The target is a putative NAD(P)H nitroreductase from Hyphomicrobiales.

Target sequence: MLDAIELLKIRRSVKPREMSGPGPSPAELDTILTIGARVPDHGKLTPWRFIVFEGDARARAGEVIAQVFARKNPAATAAEIEVEKRRLTDAPLVIGVVSFTKPHPKVPPWEQELSAGASAMNIVTAATALGYGACWLTGWFAFDRDVLDGLGLKADEKLAGLIHIGTPTKPSEDRPRPALGDIVTRF

Starting binder: SEASGESQPEAWFQKYIKLRSVMRELKAALKSGGKDKGKIASLKKELKELAKDFDDAEDEIEAVLAQ

Predicted complex (target, then binder):
Amino acid sequence: MLDAIELLKIRRSVKPREMSGPGPSPAELDTILTIGARVPDHGKLTPWRFIVFEGDARARAGEVIAQVFARKNPAATAAEIEVEKRRLTDAPLVIGVVSFTKPHPKVPPWEQELSAGASAMNIVTAATALGYGACWLTGWFAFDRDVLDGLGLKADEKLAGLIHIGTPTKPSEDRPRPALGDIVTRF
Amino acid sequence: SEASGESQPEAWFQKYIKLRSVMRELKAALKSGGKDKGKIASLKKELKELAKDFDDAEDEIEAVLAQ
């Protein structure tokens, strides 16, 4: 039995506020992204791509989110706008997993979207295997077309999520898992 | 109301804006020394219901509710 089983049994999300630098090195980031690209994708479709947010790019992405938020919520206070500005800056690294479907005679869009989800989970797992904390997050901004356009997504692209990656600052607490009897049926 | 068939992303954004508005009102009422206990209780109840749909403000919500 490989160490992978133990990793998968104990892995849990680490909140971005409970992360610090350093983030993955350039070589570690290449490893993480390579693993993210190593998923069932129905041959050569690769119906996903990645956007890397690091350094000042995290704050620039947060500014896109905050500007859209402020425009759509005129009652927002400066403090509430600041929350949106910091969406990507608590973690030293954020990876956006972009889902886009391609026309295919045999592979429906649903299966292509599942491939993007598998990619996102592989990124989370790879970061955790290297000793980093990781968290797959969305929010209102992940579905807002004005935000997505400002982040460089095309009109037919969706954001599967933002994977926040950094050095954990404290141990994660476990949380309840579904009972197997509630989610498993024998045929 | 959502009877109009509003899209899920727009409905979710409107709930998020409402969450922020309720938190703002509750923080203001608590900062004023908590004199209007009926208003605070009502806002806490509303905040608890809204919070069920959002993970990304959980710590902030809990801190406010504990006051």

All structures and binding outcomes here are computed, and none has been measured experimentally.

## Mutant 1

Problem: Binder W12 touches target G139, while binder Y16 lies against target F69, E84 and W140 and hydrogen-bonds to E84 and R87. Make a call on W12H with Y16K: keep, cut or indifferent?

Solution: Cut; predicted binding worsens sharply, and no reliable placement emerges. Lost aromatic surface may be responsible. The starting binder remains the reference.

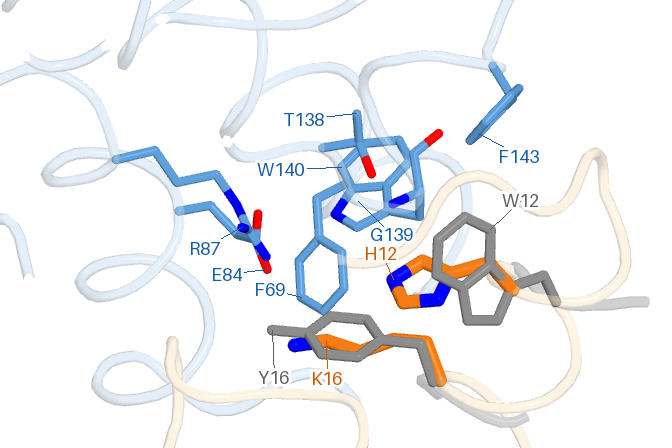
W12H and Y16K near target F69, R87, G139 and W140, with old side chains gray, new ones orange and target residues blue. Each close-up shows one of several predicted models, with close polar atoms joined by dashes; the discussion ignores those that don't recur across predictions.

## Mutant 2

Problem: Binder W12 touches target G139, and binder loop residue A57 has no steady partner. What would you expect from W12M with A57E?

Solution: Expect stronger binding, probably. M12 meets target F143, and E57 replaces binder D56 in a salt bridge to target R87. Flexible hydrophobic packing or a better-placed charge could explain the gain. This becomes the reference.

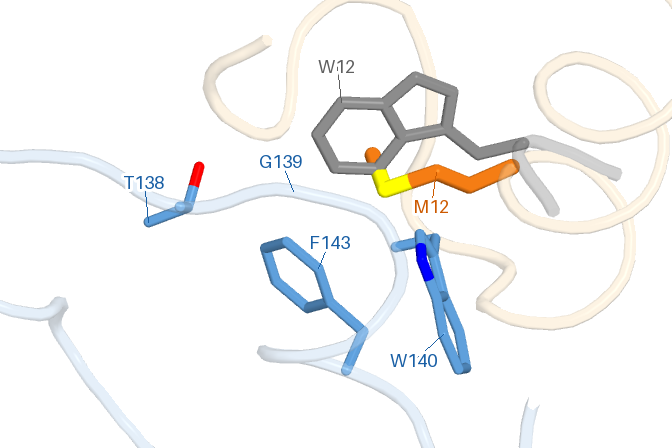
W12M near target G139, W140 and F143.

## Mutant 3

Problem: Binder P9 rests on target F143, and binder D56 grazes target L137 and T138. What do P9W and D56Y do to the complex's predicted strength?

Solution: They weaken it greatly, leaving the binding mode uncertain. Either large ring may crowd its site.

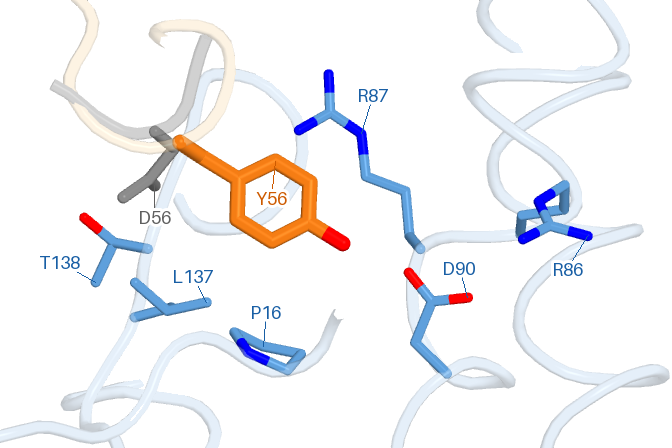
D56Y near target R87, L137 and T138.

## Mutant 4

Problem: Binder Y16 contacts target F69, E84, R87 and W140. Binder R24 bonds to target E80 and the A75 backbone. Could you tell me whether Y16W with R24D improves predicted affinity?

Solution: No, predicted affinity drops steeply, with no dependable docking. Tryptophan lacks tyrosine's hydroxyl, and aspartate may repel target E80.

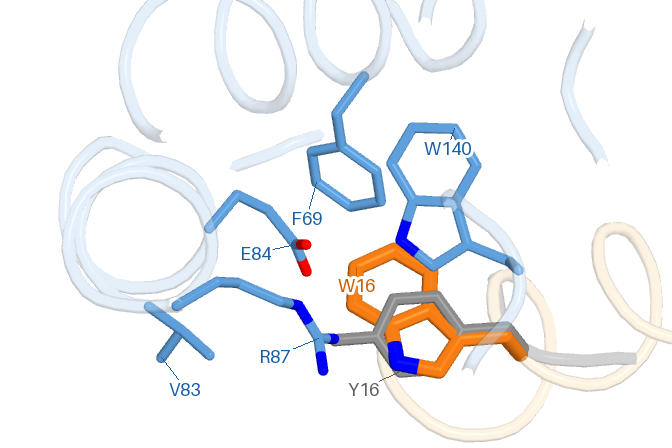
Y16W, overlaid on the earlier pose, near target F69, E84, R87 and W140.

## Mutant 5

Problem: Binder D59, in helix 3, forms a salt bridge with target K15, while neighboring E60 has no steady contact. Would dropping D59W with E60Y mean missing a better binder?

Solution: No; predicted binding declines heavily. W59 touches target R17, and Y60 finds no lasting partner. Losing the K15 charge pair is a plausible cause.

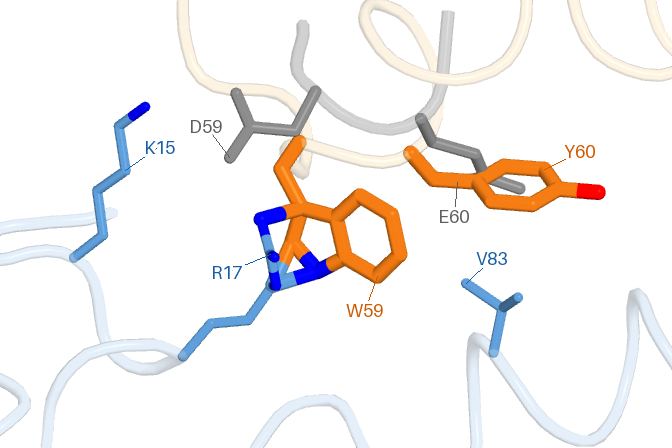
D59W and E60Y with target K15, R17 and V83.

## Mutant 6

Problem: Binder R20 lies along target E80 and V83, near the like-charged R87. Binder R24 bonds to target E80 and the A75 backbone. Keep, cut or indifferent on R20W with R24K?

Solution: Cut; modelled binding is far worse. K24 keeps the salt bridge but loses the backbone bond, and W20 retains only V83, although binder D56 now leans on target L137. The acidic E80 region may prefer arginines.

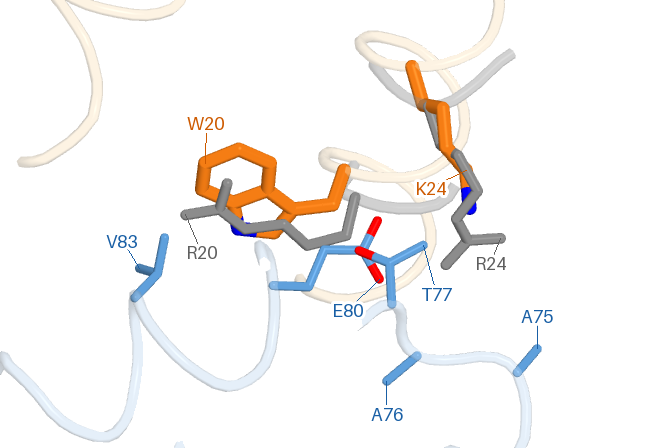
R20W and R24K near target A75, E80 and V83.

## Mutant 7

Problem: Binder I17 touches target N73, and binder R20 touches target E80 and V83. What would you expect from I17L with R20H?

Solution: Expect much weaker binding, with no trustworthy arrangement of the chains. Histidine lacks arginine's reach and dependable charge, though leucine's shape could also matter.

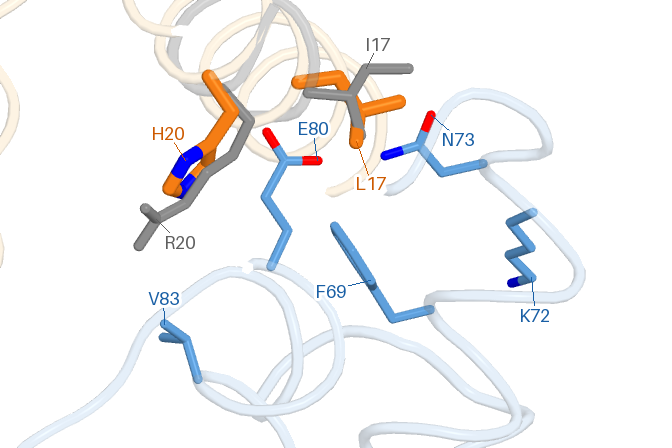
I17L and R20H near target N73, E80 and V83.

## Mutant 8

Problem: Binder M12 contacts target F143, and binder R20 contacts target E80 and V83. What do M12Q and R20Y do to predicted binding strength?

Solution: They weaken it severely, and the binder cannot be placed reliably. Polar glutamine may suit F143 poorly, and tyrosine removes a positive charge beside E80.

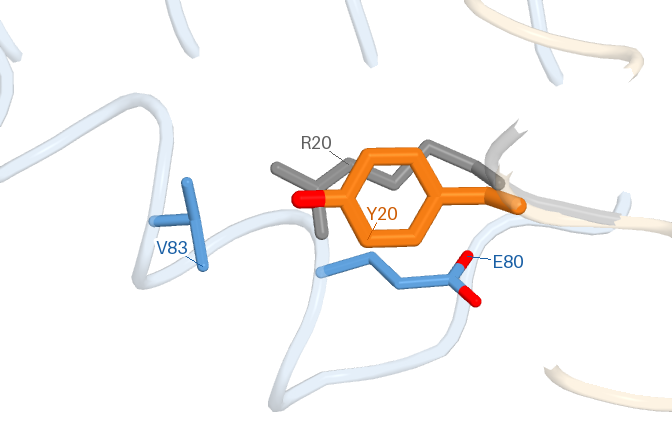
R20Y near target E80 and V83.

## Mutant 9

Problem: Neither binder S1, at the chain's start, nor K45, in helix 2, steadily contacts the target. Does S1Q with K45A improve predicted affinity?

Solution: No, predicted affinity holds about steady. The new residues make no lasting contacts either, which likely explains it. Mutant 2 remains the reference.

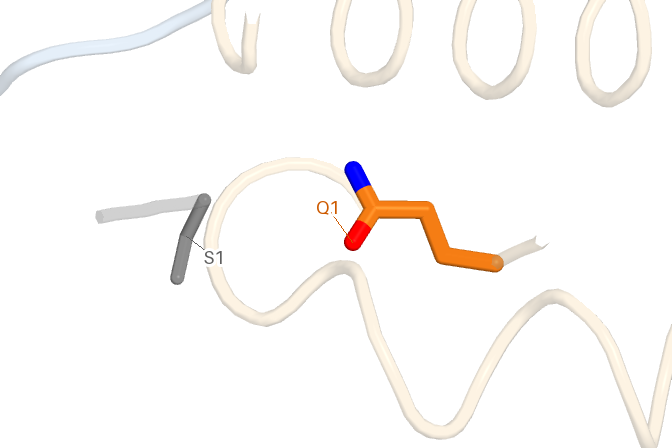
S1Q, with the old binder overlaid on the new pose and no target residue close enough to draw.

## Mutant 10

Problem: Binder I17 touches target N73, and binder D56 skims target L137 and T138. Would dropping I17V with D56N mean missing a better binder?

Solution: Yes; it is predicted to bind better. V17 still touches N73, and N56 hydrogen-bonds to the T138 backbone. Unlike aspartate, asparagine can donate a side-chain hydrogen bond, which may help, although valine's contribution is not separable. This becomes the reference.

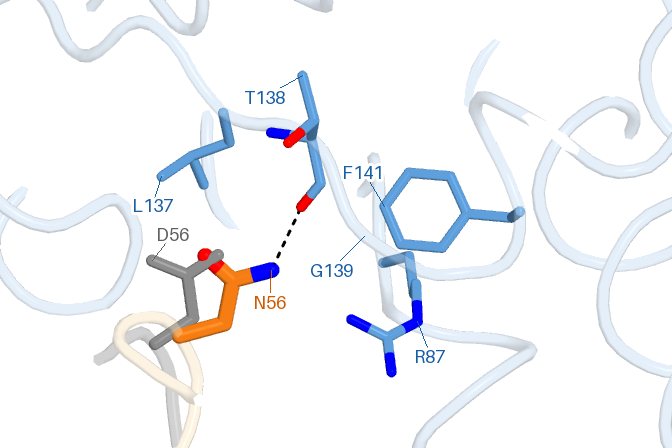
D56N near target R87, L137 and T138.

## Mutant 11

Problem: Binder Q8 and K18, both in helix 1, have no steady target partners. Keep, cut or indifferent on Q8F with K18M?

Solution: Indifferent; predicted binding is essentially flat. F8 reaches target F143, binder M12 adds target W140, and M18 stays unengaged. The contacts do not explain why extra packing brings no gain. The reference stands.

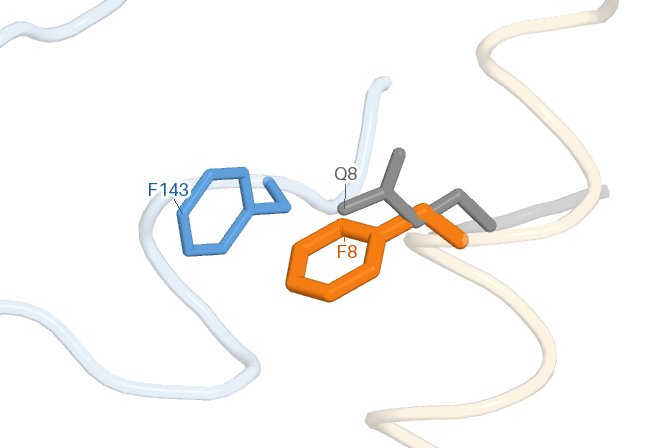
Q8F beside target F143.

## Mutant 12

Problem: Binder R20 touches target E80 and V83, and binder D59 pairs with target K15 near the like-charged E18. What would you expect from R20Y with D59L?

Solution: Expect far weaker binding. The binder shifts, Y20 meets target F69 and E80, and L59 has no steady partner. Binder N56 loses its hydrogen bond, and binder E57 trades its R87 salt bridge for contact with target K15. The new packing apparently cannot replace these polar links.

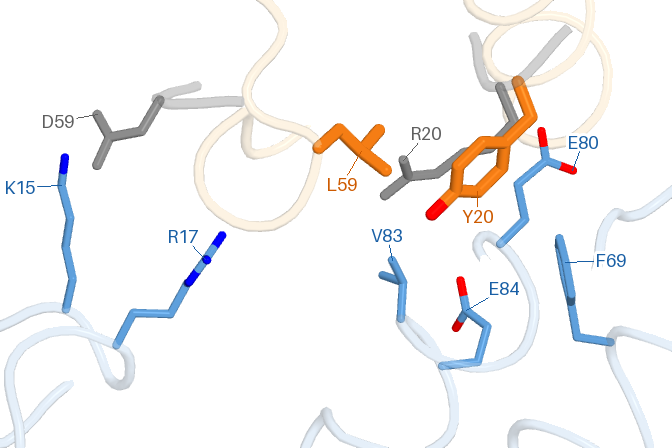
R20Y and D59L near target K15, F69 and E80.

## Mutant 13

Problem: Binder E57 and D59 form salt bridges with target R87 and K15, respectively. What do E57Q and D59Y do to the complex's predicted strength?

Solution: They weaken it. In a shifted pose, Q57 touches target L137 and hydrogen-bonds to T138, while Y59 rests against K15. Binder E58 takes over R87, but binder N56 loses its backbone bond. The replacements may only partly compensate.

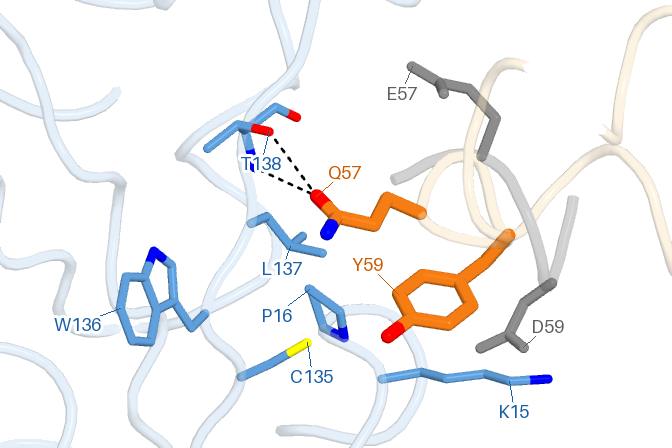
E57Q and D59Y near target K15, L137 and T138, with the old binder overlaid on the new pose.

## Mutant 14

Problem: Binder Y16 contacts target F69, E84, R87 and W140, and binder D59 pairs with target K15. Does Y16N with D59F improve predicted affinity?

Solution: No, predicted affinity falls sharply, and no convincing complex forms. Asparagine is probably too short to fill tyrosine's place, and phenylalanine cannot form a salt bridge.

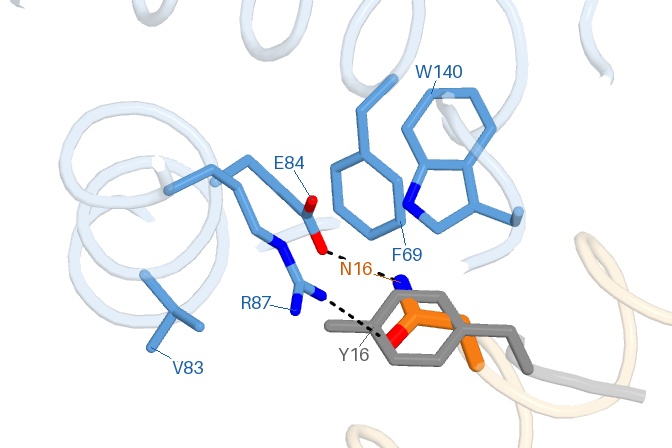
Y16N near target F69, E84, R87 and W140.

## Mutant 15

Problem: Binder R24 touches target T77 and pairs with E80, while binder D59 pairs with target K15. Would dropping R24L with D59Y mean missing a better binder?

Solution: No; computed binding declines greatly. L24 keeps T77 and Y59 meets target R17, but both salt bridges disappear, the likely cost.

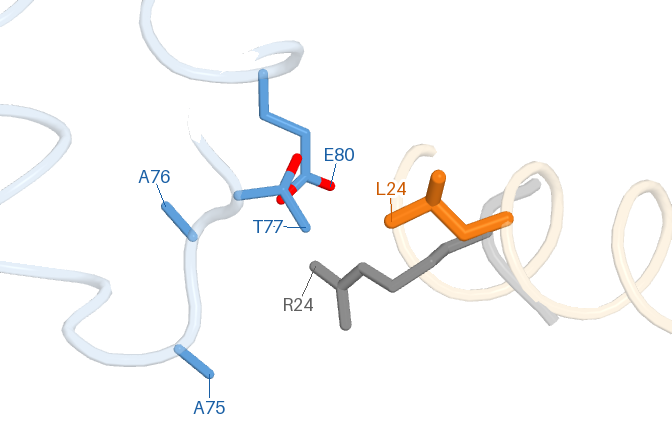
R24L near target T77 and E80.

## Mutant 16

Problem: Binder R20 touches target E80 and V83, and binder R24 contacts target T77 and E80. Keep, cut or indifferent on R20H with R24A?

Solution: Cut; predicted binding is much worse. H20 only brushes E80, A24 loses steady contact, and binder E57 no longer pairs with target R87. Shorter, largely uncharged side chains seem unable to hold this patch.

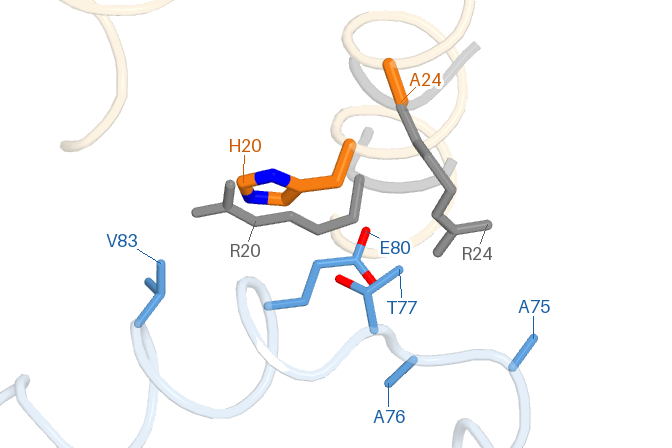
R20H and R24A near target T77, E80 and V83.

## Mutant 17

Problem: Binder V17 touches target N73, and binder N56 hydrogen-bonds to the target T138 backbone. What would you expect from V17L with N56M?

Solution: Expect considerably weaker binding. L17 adds target F69, M56 lies against target R87, L137 and F141, and binder E58 pairs with target K15. The lost hydrogen bond or leucine's fit may outweigh these additions.

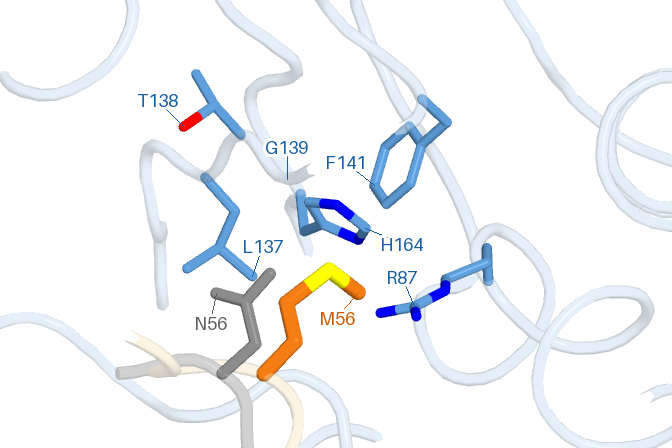
N56M near target R87, L137, T138 and F141.

## What the target favors

Mutant 10 is the best overall, carrying W12M, I17V, D56N and A57E, and is predicted to bind far better than the start.

Final binder: SEASGESQPEAMFQKYVKLRSVMRELKAALKSGGKDKGKIASLKKELKELAKDFDNEEDEIEAVLAQ

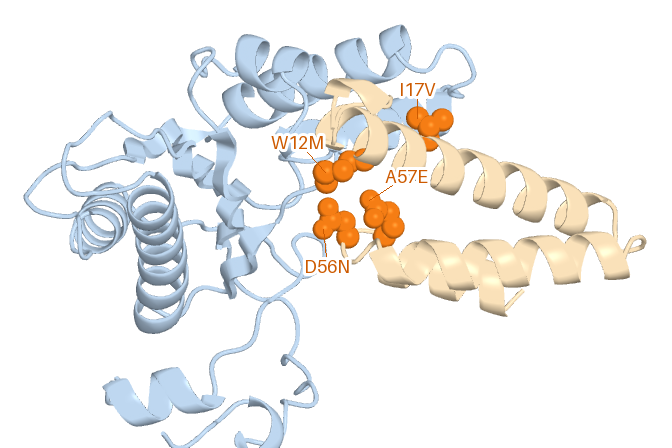
The final complex, with the target pale blue, the binder pale orange and side chains that differ from the start as orange spheres.

Because substitutions came in pairs, individual preferences are inferences. On binder helix 1, the predictions favor hydrophobic P9 and M12 against target F143, aromatic F13 against F69, K72 and W140, and compact V17 beside N73. Binder Y16 supplies both ring packing and hydrogen bonds to target E84 and R87, while binder R20 and R24 offer long, positive side chains near target E80.

Further along the binder, the predictions favor an amide at 56 for the target T138 backbone, and acids at 57 and 59 for target R87 and K15. They argue against replacing binder Y16, R20, R24 or D59, placing leucine at 17, or trading the polar link at 56 for bulk, even when new contacts appear.